# Mutating a nanobody against a Beggiatoa acetyltransferase

The nanobody covers a patch of helix, loop and strand on its target, an acetyltransferase (N-acetylglutamate synthase) from Beggiatoa. The patch mixes threonines and nonpolar side chains with a few positive charges. All structures and outcomes here are computed, and none is measured in a laboratory.

Target sequence: MAFISVAEPDDLSRIQRLLIDCHLPFEDLTPAHLQRFWVVKQGLTCIASIGLEEWGDIGLLRSLAVRFPHRNNDLASELVDMAELYAKDQKLKALYLLTTTAVAFFSKRHYQLITRENFPEVLKQTAEFHSLCPATAVCMWKPL

Starting nanobody: EVQLVESGGGLVQAGGSLRLSCVASGITISDLPLAWYRQPPGNERDWVATIVDGNTDYADSVKGRFTVSRDNAKNTLYLQMNSLEPEDTATYYCWDYLNDIWGQGTLVTVSS

In silico complex, binder last:
């Protein structure tokens, strides 16, 4: 059974390596982001992550990554569950995300597609939103 | 005027196959995020499949049986439906996610 923990300050480079290896945006990460990152580590290696950015009463899920997904197929679900539980505890009203590859995964968890026009304006200012062009990604959301 | 027009629906026996087409006019669909949805009689529209930046995703109920593709030269999105089941009976819609434009739909009826 994998242990999910909140990221520690010295995990920054390990998380960045995971994101690079998974072809995900990583350049905007700061130590402040790590307070809302959950990770699974195997020794000194980060094998899975998820982050949450809180923007008022809504959240942006980001940086969901799993190394060797065929061998770790439950980790993404466990990480999303953890982030959702945290978001509910913080009284967030909804979670949002952008994806190119995970529509089926999030749809199974009751996330729905939302147009970029209807994406919350506050979230359009994020580095995550600007790191993906309109033609290469879709937005999804779930009320909590 | 931007339009999406679905075709290829019809009546088919369980186990059969159909290929749906969604022809776009007024826009070029290359590189656009596109989706198929379906609306079973008396129900809400359900997500079926997406194609985003060359990545395809499918609802669990159709995975392994349906294939989405696009032909940029014909400005057309396809849905190949194999091993059809009565539960696949629905009106099928294509959706241009970026411009929020829907087609009129094409009816697929799968008889048992």

Residues are numbered sequentially along each chain, not by an antibody scheme. In the starting model, the binder's CDR2 loop and framework residues Trp47 and Asp60 meet the target between Thr100 and Lys108. CDR3 lies along target residues Leu113 to Arg116, and all three CDR loops reach the target's Val138. Each step mutates the incumbent, the best design so far, and is compared with it.

## Step 1: T56P

Proline replaces the binder's Thr56, a CDR2 residue with no lasting target contact. The variant ranks about the same, and the starting design remains the incumbent. Pro56 also stays clear of the target, and the loop appears to tolerate its more restricted backbone.

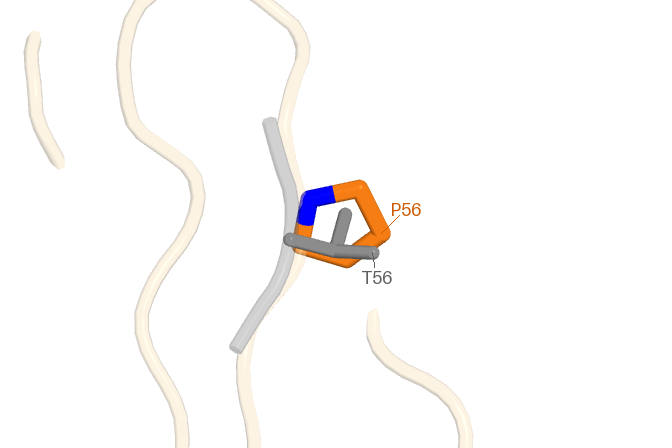
T56P, with the old side chain gray and the new one orange; target residues, blue in close-ups, are too distant to appear here. Throughout, dashed lines are the polar contacts of just the one model drawn; a bond that most other predictions lack is treated as absent in the text.

## Step 2: Y97H

Tyr97 in CDR3 hydrogen-bonds to the target backbone at Ile114 and Cys139 and rests against Ile114, Thr115, Arg116 and Val138. With histidine in its place, predicted affinity falls sharply, so tyrosine stays. The variant has no reliable modelled pose. Histidine can form hydrogen bonds, but is probably too short to reach the same backbone groups.

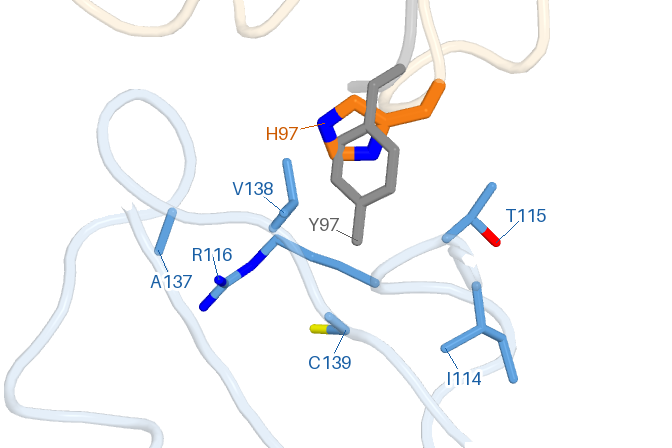
Y97H laid onto the incumbent's pose, near target residues Ile114 to Arg116 and Ala137 to Cys139.

## Step 3: D53V/L98R

Asp53 in CDR2 only grazes the target's Thr136, and Leu98 in CDR3 only grazes its Arg116. Changing them to valine and arginine gives a much poorer predicted binder, which is dropped. Its position on the target is uncertain. Arg98 may be repelled by Arg116, or valine may suit the polar Thr136 poorly, but the effects cannot be separated.

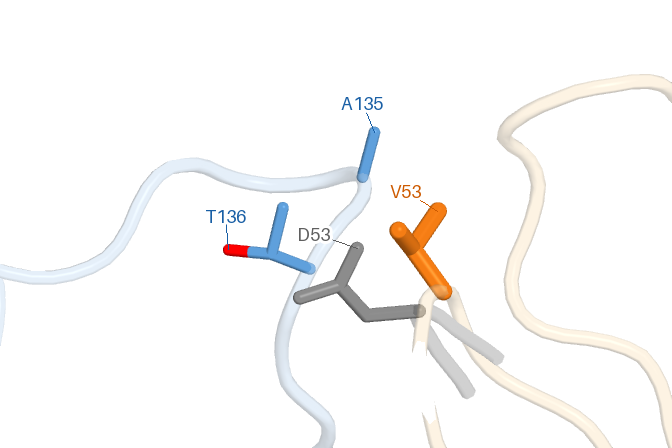
D53V overlaid on the incumbent's pose, beside target residues Ala135 and Thr136.

## Step 4: Y97G

Glycine removes the binder's Tyr97 side chain, which spans the target segments around Ile114 and Cys139. The design ranks far lower and is not kept. No dependable complex emerges, plausibly because glycine leaves a gap where the ring sat and makes CDR3 more flexible.

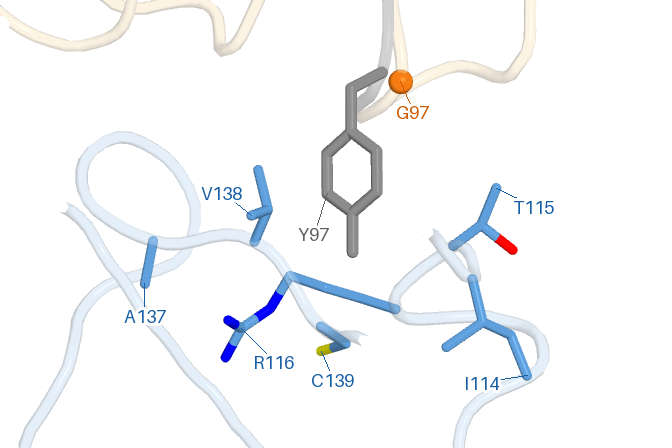
Y97G placed on the incumbent's pose, with target residues including Ile114, Arg116, Val138 and Cys139.

## Step 5: N55Y/D57I

In CDR2, Asn55 touches the target's Thr101, while Asp57 meets Val103 and Ala104 at the start of a target helix and hydrogen-bonds to the Ala104 backbone. They become tyrosine and isoleucine. Predicted affinity falls steeply, and the incumbent stands. The new contacts cannot be read with confidence. Isoleucine's side chain cannot replace the hydrogen bond, and tyrosine may crowd the target loop, so either mutation could be responsible.

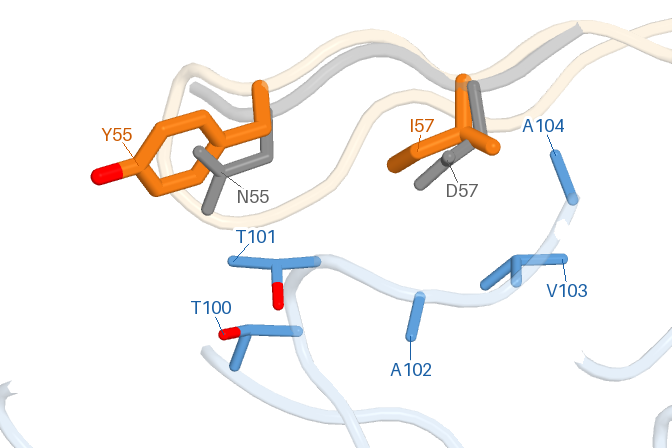
N55Y/D57I laid onto the incumbent's pose, alongside target residues Thr100 to Ala104.

## Step 6: V52I/T56P

Val52 in CDR2, which sits against the target's Thr100 and Val138, becomes isoleucine, and the noncontacting Thr56 becomes proline. The pair ranks higher and is carried forward.

Ile52 keeps valine's contacts and also reaches the target's Thr136, while Pro56 makes no steady contact. Elsewhere, binder Pro33 loses touch with target Val138, and binder Asn55 with target Thr101. Since T56P alone makes little difference, the likelier cause is isoleucine's extra carbon filling space at the interface, although a joint effect remains possible.

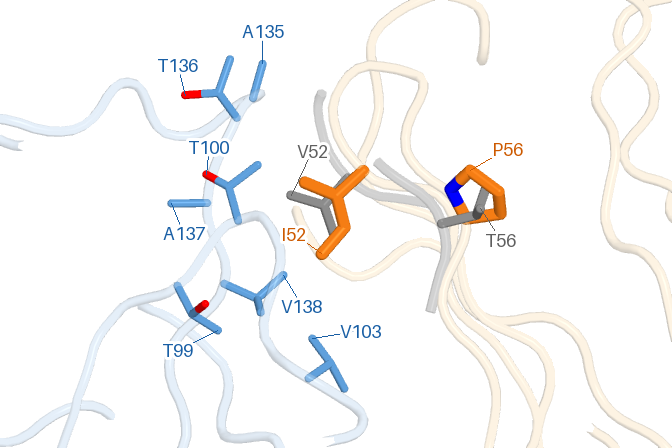
V52I/T56P, with target residues including Thr100, Val103, Thr136 and Val138.

## Step 7: D57V

The incumbent's Asp57 hydrogen-bonds to the target backbone at Val103 and Ala104 and lies against Ala104. Substituting valine makes a far poorer predicted binder, and aspartate is retained. The variant cannot be placed reliably. The first turn of a helix exposes backbone NH groups that suit a carboxylate, so a nonpolar side chain probably leaves them without a partner. The same loss could account for step 5.

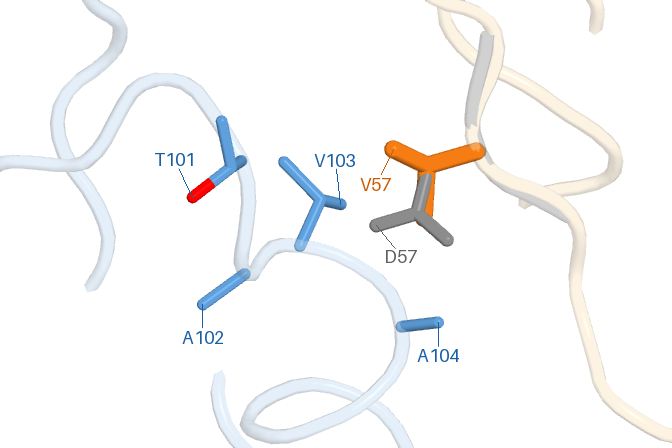
D57V overlaid on the incumbent's pose, next to target residues Thr101 to Ala104.

## Step 8: L98D

Leu98 in CDR3, now resting on the target's Pro134, becomes aspartate. Predicted affinity is essentially unchanged, and the mutation is not adopted.

Asp98 forms a salt bridge with the target's Arg116. Binder Pro33 trades contact with target Ala135 for Thr136 and Val138, and binder Asp53 gains a hydrogen bond to Thr136. These gains may merely offset the lost leucine packing and the cost of drawing charged groups out of water.

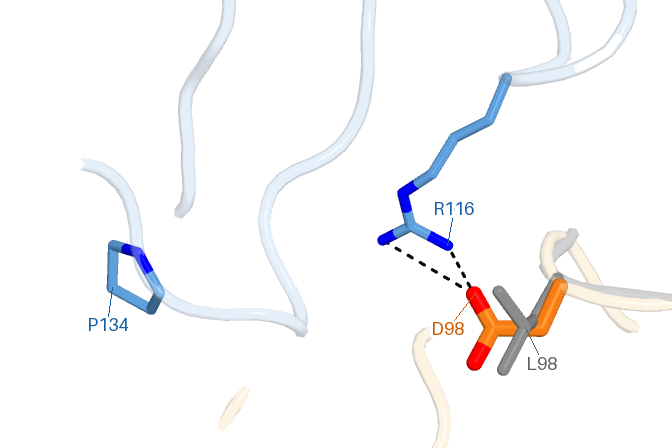
L98D, with target residues Arg116 and Pro134.

## Step 9: L32D

Aspartate replaces Leu32, a CDR1 residue that makes no consistent contact with the target. The result is a better predicted binder and becomes the incumbent.

Asp32 makes no consistent contact either. Elsewhere, binder Pro33 regains target Val138 and binder Tyr97 settles against target Arg116, while binder Leu98 leaves target Pro134. Direct contacts at position 32 do not explain the gain, which may come from a small shift in the loops.

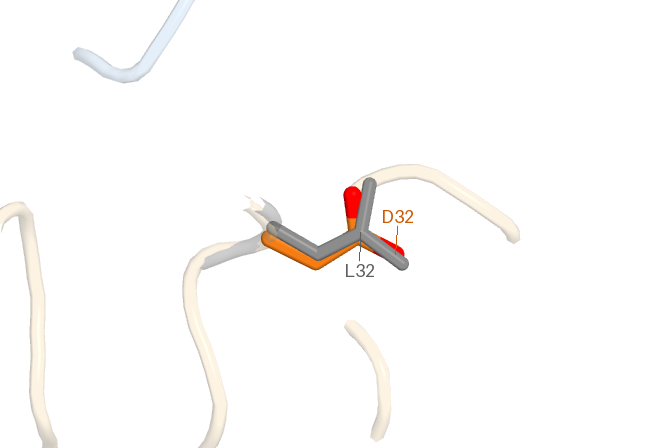
L32D, with no target residue near enough to be drawn.

## Step 10: P33N

Pro33 in CDR1 lies against the target's Thr136 and Val138. The asparagine variant ranks far lower and is discarded. It yields no trustworthy pose. A flexible, polar residue probably gives up both proline's nonpolar contact with Val138 and its hold on the loop's shape.

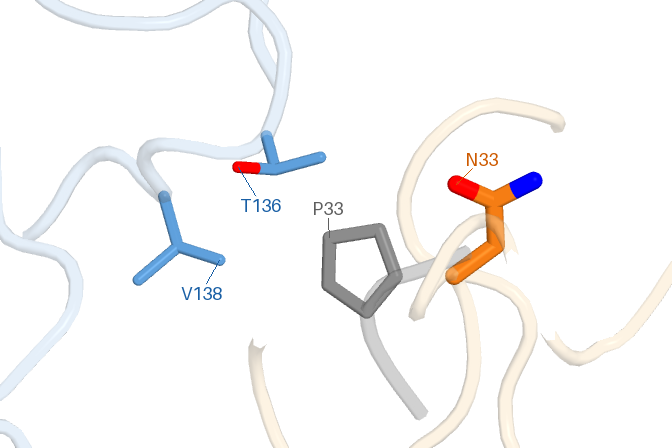
P33N laid onto the incumbent's pose, beside target residues Thr136 and Val138.

## Step 11: Y97F

Phenylalanine keeps the ring of the binder's Tyr97 but lacks its hydroxyl. In the incumbent, this tyrosine hydrogen-bonds to the target backbone at Ile114, Arg116 and Cys139, and also touches Thr115 and Val138. Predicted affinity falls a long way, and Tyr97 stays. Although the variant's pose is uncertain, the result suggests that the hydroxyl's hydrogen bonds are central. That fits histidine and glycine too, since neither puts a polar group at the same reach.

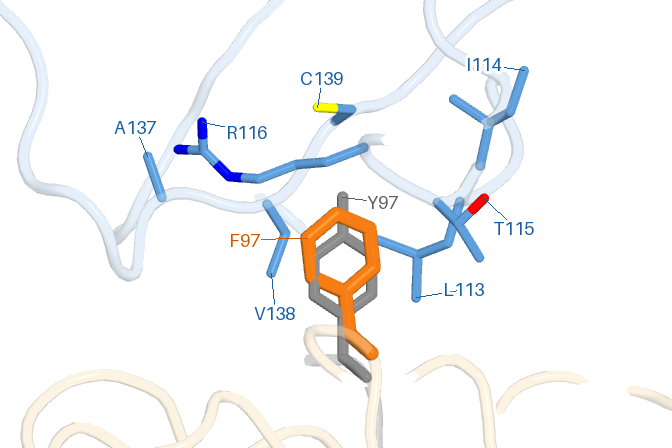
Y97F, with target residues Leu113 to Arg116 and Ala137 to Cys139.

## Step 12: I52D/D57I

Two CDR2 residues exchange identities: Ile52, which contacts the target's Thr100, Thr136 and Val138, and Asp57, which bonds to the target backbone at Val103 and Ala104. The swap ranks far lower, leaving the incumbent in place. No clear binding mode is predicted. It probably puts a charge where nonpolar packing is needed and a hydrocarbon where hydrogen bonding is needed, though the share due to each is unknown.

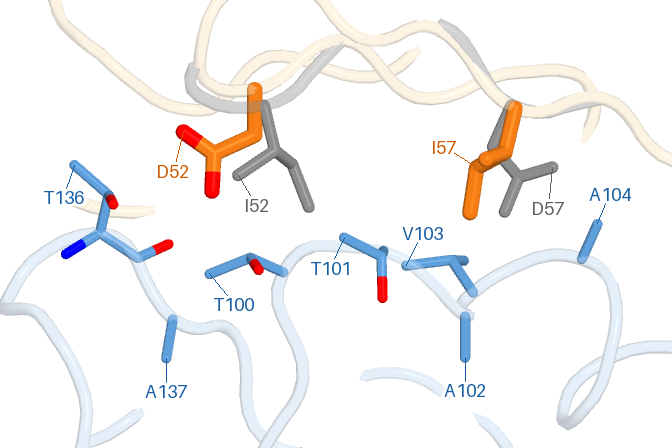
I52D/D57I placed on the incumbent's pose, near target residues Thr100 to Ala104, Thr136 and Ala137.

## Step 13: P33S

Serine takes the place of the binder's Pro33, whose ring meets the target's Thr136 and Val138. This is a much poorer predicted binder, so proline is kept. The modelled complex is too uncertain to show contacts. Because the small serine fares like asparagine, the loss of proline's rigid, nonpolar ring is a likelier cause than crowding.

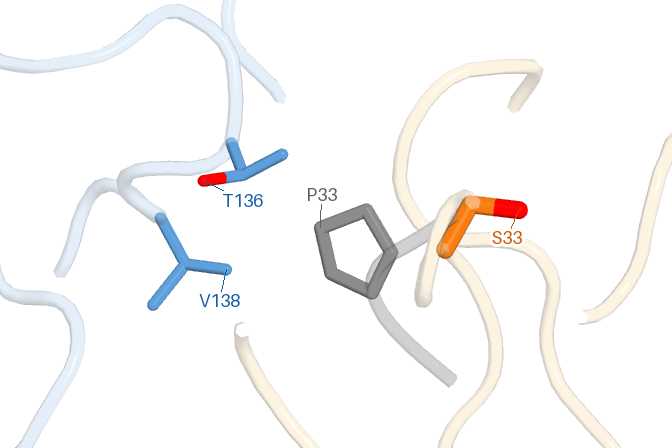
P33S overlaid on the incumbent's pose, with target residues Thr136 and Val138.

## Step 14: L98D

Aspartate again replaces Leu98 in CDR3, this time in an incumbent that carries Asp32 and whose leucine only brushes the target's Ala135. Predicted affinity rises, and the mutation is kept.

Asp98 forms the same salt bridge with target Arg116 as in step 8. The backgrounds differ only by L32D, after which Leu98 no longer rests on target Pro134. The salt bridge may therefore now come with little loss of packing.

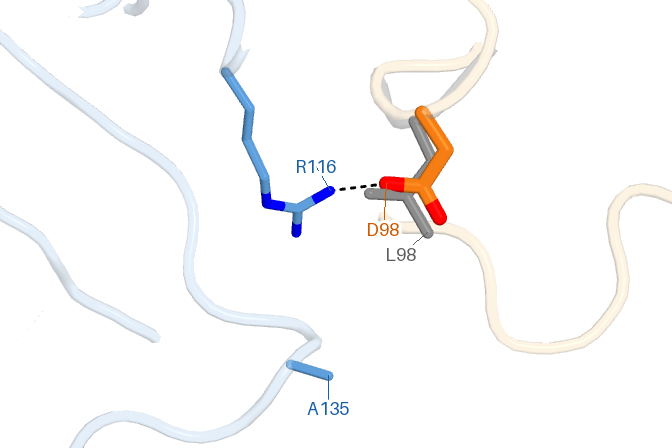
L98D, with target residues Arg116 and Ala135.

## Step 15: P33D/I52T

Pro33 in CDR1 and Ile52 in CDR2 both contact the target's Thr136 and Val138, and Ile52 also reaches its Thr100. With aspartate and threonine in their places, the design ranks far lower and is set aside. It has no convincing pose. Both mutations make the surface facing Val138 more polar, which probably suits it poorly. The earlier results at position 33 suggest that losing proline could be enough, but neither mutation is isolated here.

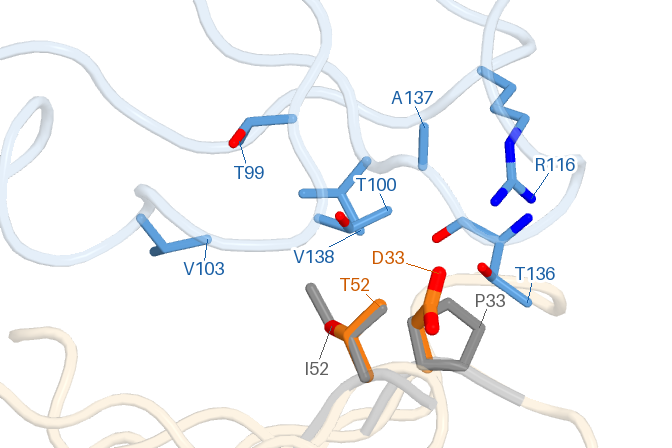
P33D/I52T laid onto the incumbent's pose, with target residues including Thr100, Thr136 and Val138.

## The final design: L32D/V52I/T56P/L98D

The best design combines the mutations from steps 6, 9 and 14. It ranks far higher than the starting nanobody, and its interface is predicted with moderate confidence.

Final sequence: EVQLVESGGGLVQAGGSLRLSCVASGITISDDPLAWYRQPPGNERDWVATIIDGNPDYADSVKGRFTVSRDNAKNTLYLQMNSLEPEDTATYYCWDYDNDIWGQGTLVTVSS

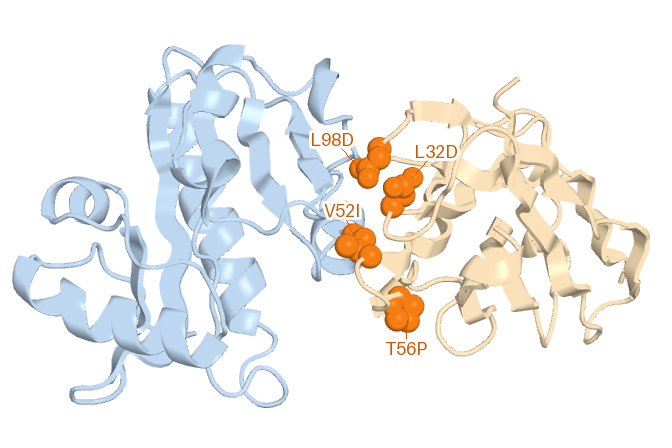
The whole final complex, with the target pale blue, the binder pale orange and the side chains that differ from the start as orange spheres.

The predictions favor a binder that hydrogen-bonds to this target's exposed backbone, with tyrosine at position 97 reaching Ile114 and Cys139, and aspartate at 57 meeting the helix start at Val103 and Ala104. Over the target's Thr136 and Val138 they favor nonpolar side chains, namely proline at 33 and probably isoleucine over valine at 52. Aspartate at 32 appears to help indirectly, and with it present, aspartate at 98 is favored opposite the target's Arg116. Proline at 56 seems merely tolerated.

Other modelled contacts are not tested by mutation. The binder's Tyr37, Trp95 and Asp100 together cover target Leu113 and Thr115, its Trp47 lies on the target helix, and its Asp60 pairs with target Lys108.

The predictions argue against removing the hydroxyl of Tyr97, making position 57 nonpolar, or replacing Pro33 with a polar residue. Polar residues at 52, valine at 53, tyrosine at 55 and a positive charge at 98 also merit caution, although the evidence against them comes only from paired mutations.